Biochemist: The target is a bacterial nucleotidyltransferase family protein: MEAFETSVRRGGTAALREASRFFMQDDAVYQSLRDIARRLDEIAVPYAIVGGMALVAHGYRRTTEDVDILVTADGVGRIHQSLVGLGYVPLFPGSRHLRDTRTGVRIEWVIAGQYPGDGKPKPVAFPDPQSVAVEIDGIRYVNLPKLVELKLASGMTNPGRLRDLADVQELIRALRFAPDFALQLHDSVRAEFQRLAQGIVDGAQS

The starting design is an 81-residue minibinder: MSLEEEEKEEIEELEEEISDARLAVYQSTDKMEEIIRKDLGGDEELLEKVRKFRKSAMSLLSEIYYKRKGQIKEKYKKLRQ

How does it sit?

Structural biologist: Its first helix lies across the target's strand residues V89, P90 and R99 and the loops holding L91, F92 and T101. Its second helix rests against F92 and P93. Every structure and binding change here is computed, not measured.

Biochemist: What does the step L23D do?

Structural biologist: Binder L23 nestles against the target's R99, T101 and G104. The replacement is strongly disfavored by the calculation, and no reliable pose emerges. Burying a carboxylate probably costs more than nearby R99 can repay.

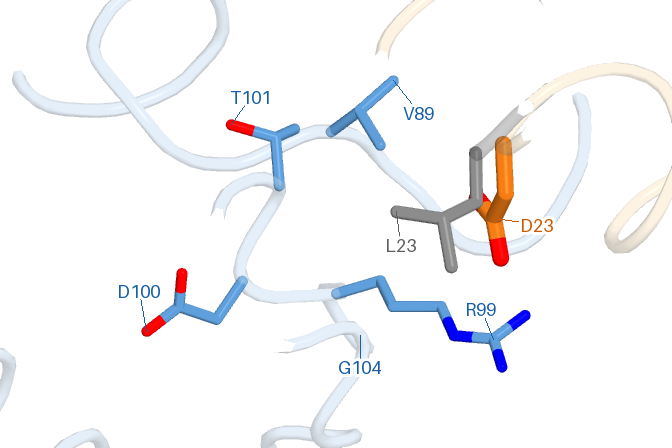
L23D near target R99, T101 and G104, with the old side chain gray, the new one orange and the target blue. Throughout, dashed lines are the polar contacts of just the one model drawn; the text follows the consensus of the predictions, so the two can differ.

Biochemist: And E15I?

Structural biologist: Binder E15 leans on target F92. Isoleucine makes the design far less likely to bind, by the model, and its placement becomes uncertain. The contacts don't explain why, although β-branched residues tend to suit helices poorly.

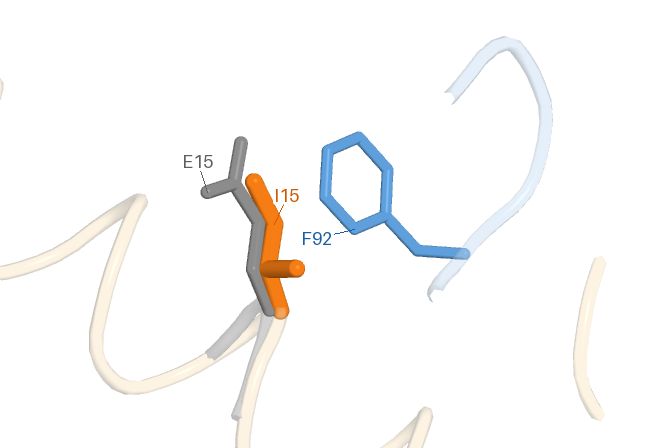
E15I beside target F92.

Biochemist: What about E15F+I18L?

Structural biologist: Both original residues touch target F92. The pair is computed to be very unfavorable, with no dependable pose. The fit around that ring may be disturbed, but neither replacement can be singled out.

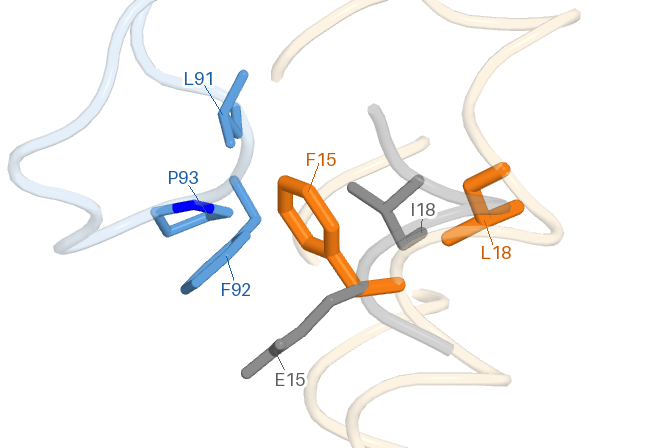
E15F+I18L near target L91, F92 and P93.

Biochemist: And E15Y+S19R?

Structural biologist: Besides E15 on F92, this changes binder S19, which touches target L91 and hydrogen-bonds to its backbone and to R99. The step is expected to reduce affinity sharply, and the model cannot settle on a pose. Arginine could crowd the site and repel R99, though the tyrosine may contribute.

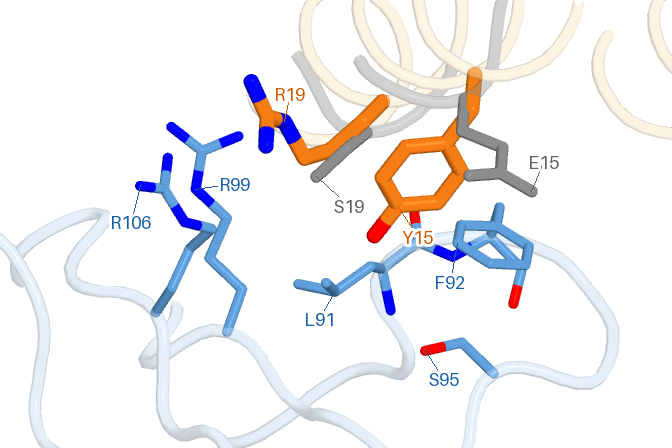
E15Y+S19R near target L91, F92 and R99.

Biochemist: What happens with Y65Q?

Structural biologist: Y65, on the binder's second helix, covers target F92 and P93. The calculation heavily disfavors glutamine and gives no trustworthy complex. An aromatic face probably suits those two rings better than a flexible amide.

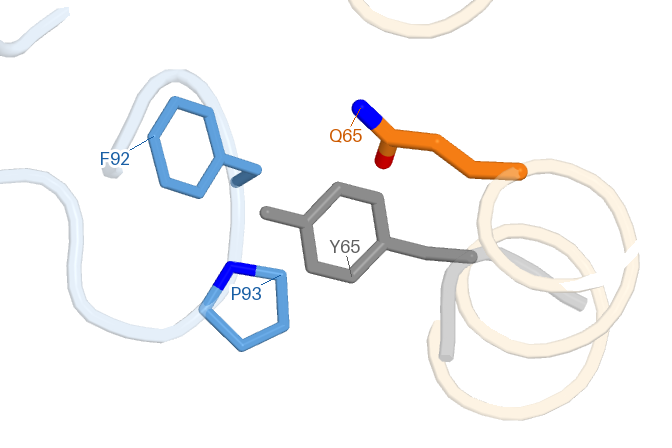
Y65Q beside target F92 and P93.

Biochemist: And S19D?

Structural biologist: This changes only the serine bonded to target L91 and R99. Binding becomes much less likely, by the model, with no clear placement. Aspartate could pair with arginine, but it cannot donate a hydrogen bond to a backbone carbonyl as serine can, and it may be too large.

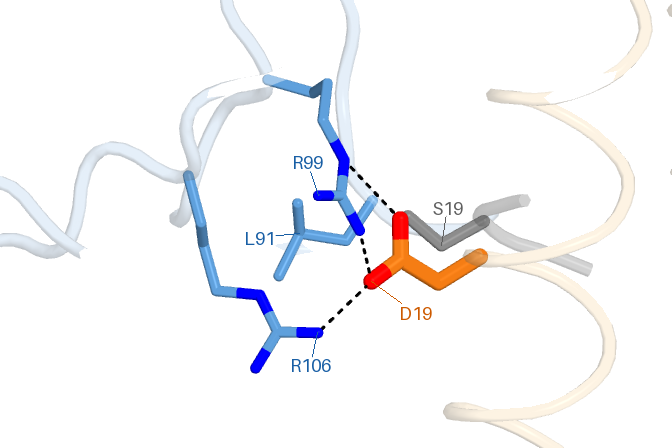
S19D near target L91, R99 and R106.

Biochemist: What about R22I?

Structural biologist: Binder R22 hydrogen-bonds to the backbone of target P90 and lies against F92. The replacement is favored by the calculation and enters the working design. I22 gives up both contacts and meets V89 instead. Nonpolar packing on that strand seems worth more than the arginine's hydrogen bond.

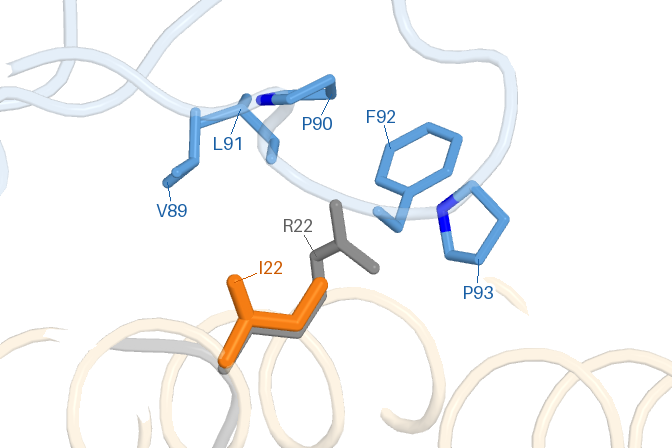
R22I near target V89, P90 and F92.

Biochemist: And E33F?

Structural biologist: Binder E33 has no lasting contact with the target. The replacement is computed to be roughly neutral, so E33 stays. Phenylalanine finds no steady partner either, presumably because it lies outside the interface.

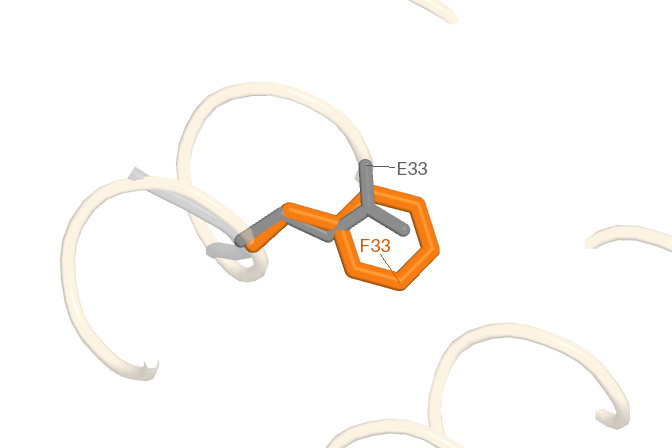
E33F, with no target residue close enough to draw.

Biochemist: What does Y26L+Q27V do?

Structural biologist: Binder Y26 rests on target V89 and T101, while Q27 hydrogen-bonds to the T101 backbone. The pair is expected to reduce affinity greatly. The binder shifts, putting L26 against R99 and T101, and V27 against the target's F23. I22 leaves V89, and R99 loses its salt bridge with binder D20 and its hydrogen bond to the S19 backbone. Removing both a ring and an amide may unmoor this end of the interface.

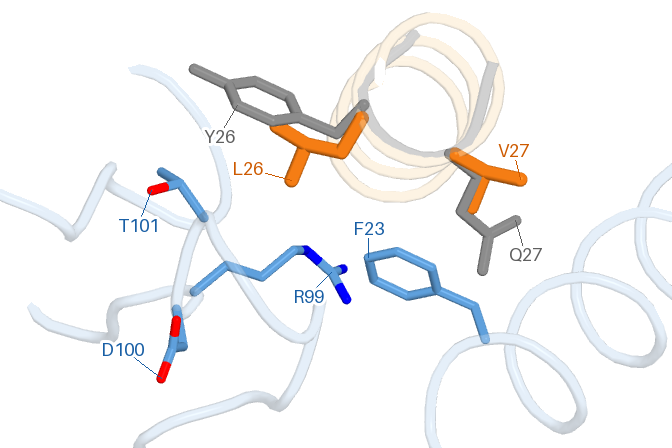
Y26L+Q27V near target F23, R99 and T101, with the old binder laid onto the new pose.

Biochemist: And L23R?

Structural biologist: This replaces the leucine lying on target R99, T101 and G104. The result is computed to be highly unfavorable. R23 keeps those contacts and adds hydrogen bonds to the T101 and R102 backbones, but brings its positive charge close to R99. Elsewhere, I22 gains F92, Y26 trades T101 for G85, and the S19 backbone loses R99. Repulsion may outweigh the gains, and together with L23D this suggests the site prefers an uncharged residue.

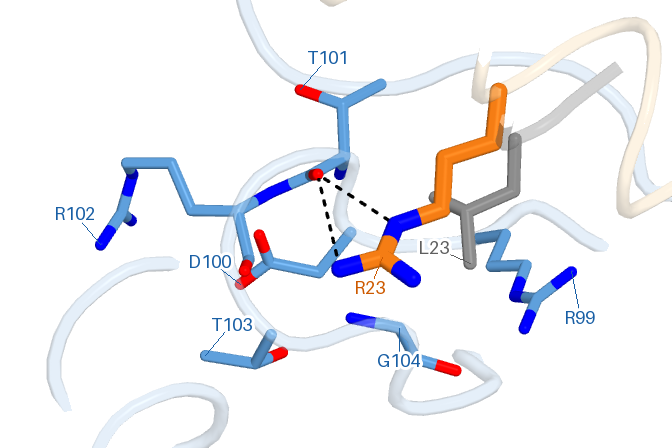
L23R near target R99, T101, R102 and G104.

Biochemist: What about E15S+Y26L?

Structural biologist: The original residues touch target F92 at one end and V89 and T101 at the other. This step is strongly disfavored by the calculation, leaving the pose unresolved. Both side chains shrink, so packing may suffer at either place.

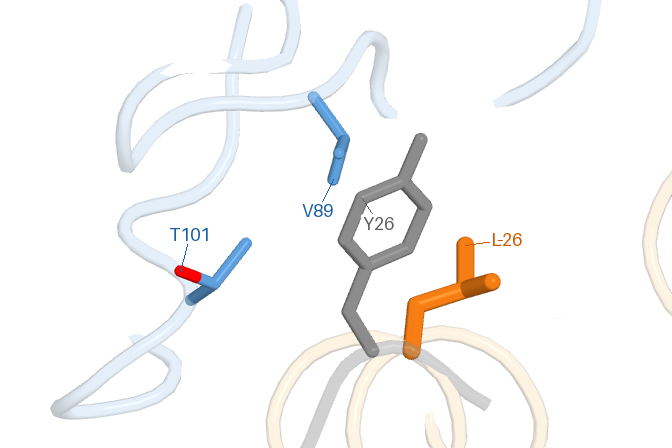
The Y26L part of the step, near target V89 and T101.

Biochemist: And S19Q?

Structural biologist: The serine still bridges target L91 and R99. With glutamine, the design is far less likely to bind, by the model, and has no convincing pose. Glutamine is neutral and can hydrogen-bond, so size is the likely problem, which also fits aspartate and arginine here.

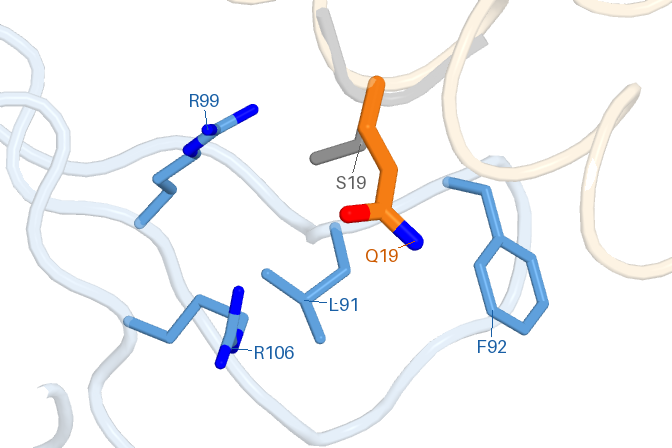
S19Q near target L91, F92 and R99.

Biochemist: What happens with E15Q+Y26W?

Structural biologist: E15 contacts target F92, and Y26 contacts V89 and T101. The pair is expected to enhance affinity, and both join I22 in the working design. Q15 stays on F92, W26 spans G85 as well as V89 and T101, and binder Y66 gains a hydrogen bond to the P93 backbone. The broader ring may cover the surface better, but the credit cannot be divided between the two replacements.

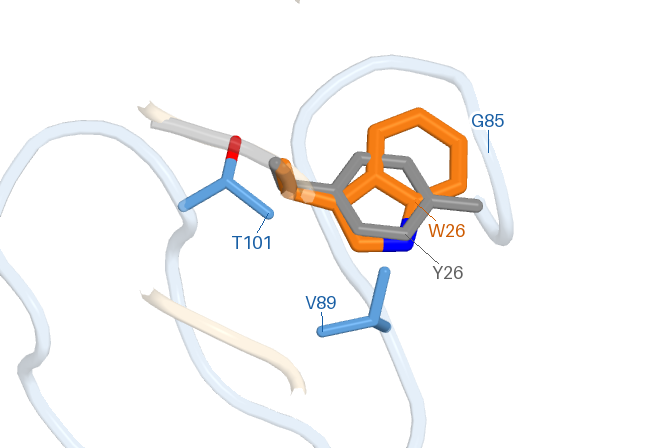
The Y26W part of the step, near target G85, V89 and T101.

Biochemist: And Q15L?

Structural biologist: The glutamine sits against target F92. Leucine is computed to be markedly unfavorable, so Q15 stays. L15 still touches F92, so the contacts don't account for it. Since unbranched-at-β leucine fares poorly just as isoleucine does, a need for polarity is the likelier shared reason.

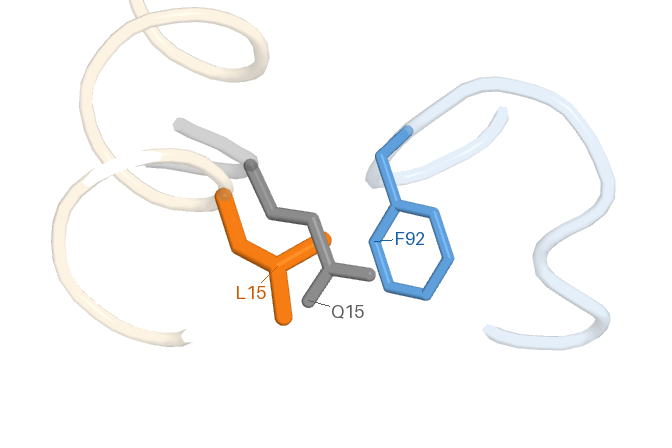
Q15L beside target F92.

Biochemist: What about Q15N?

Structural biologist: This shortens the amide side chain lying on F92. Affinity is expected to be about unchanged, and the working design keeps Q15. N15 also reaches F92, suggesting that polarity matters more than exact length.

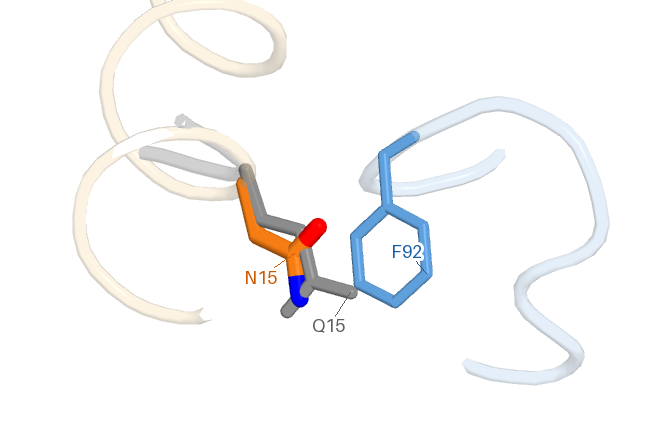
Q15N beside target F92.

Biochemist: And W26L?

Structural biologist: The tryptophan lies across target G85, V89 and T101. Leucine is heavily disfavored by the calculation, and no credible pose remains. It probably covers too little of that surface, which may also help explain both earlier pairs containing L26.

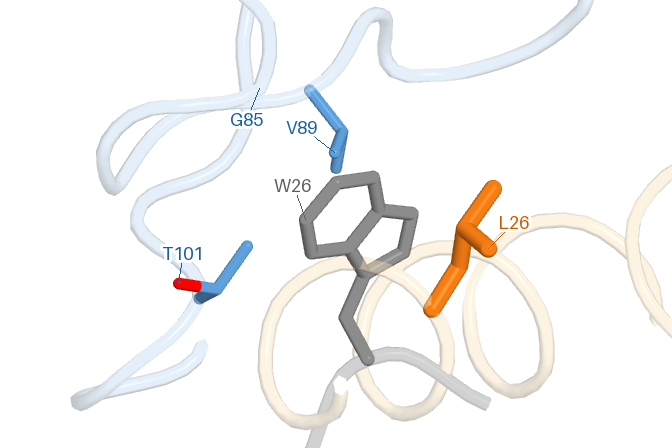
W26L near target G85, V89 and T101.

Biochemist: Which design comes out best overall?

Structural biologist: The one carrying E15Q+R22I+Y26W. It is much more likely to bind than the starting design, by the model, and its interface is predicted with confidence.

Its sequence is: MSLEEEEKEEIEELQEEISDAILAVWQSTDKMEEIIRKDLGGDEELLEKVRKFRKSAMSLLSEIYYKRKGQIKEKYKKLRQ

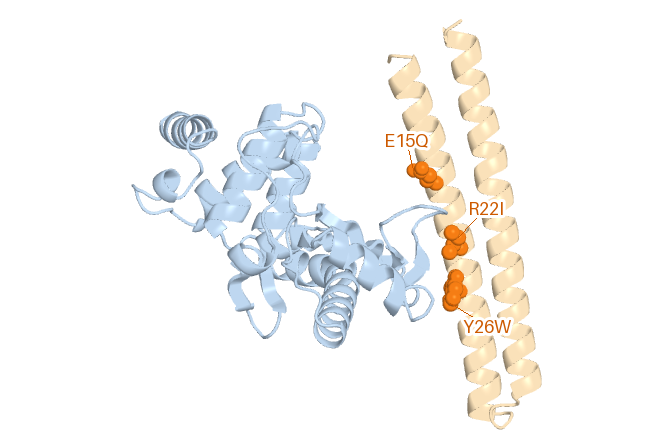
The final complex, with the target pale blue, the binder pale orange and the changed side chains as orange spheres.

Biochemist: So what does this target want from a binder?

Structural biologist: The predictions favor nonpolar packing around a small polar anchor. That means isoleucine at binder position 22 on target V89, leucine at 23 on R99, T101 and G104, and a large aromatic at 26 across G85, V89 and T101. The anchor is S19, bonded to L91 and R99. Position 15 suits a polar side chain such as glutamine or asparagine beside F92, and 65 suits an aromatic over F92 and P93.

The modelled interface also includes the D20 salt bridge to R99, the Q27 hydrogen bond to T101, and S62 and Y66 on P93, though no step tests these individually. The predictions argue against enlarging position 19, charging 23, placing a hydrophobic residue at 15, or removing the rings at 26 and 65.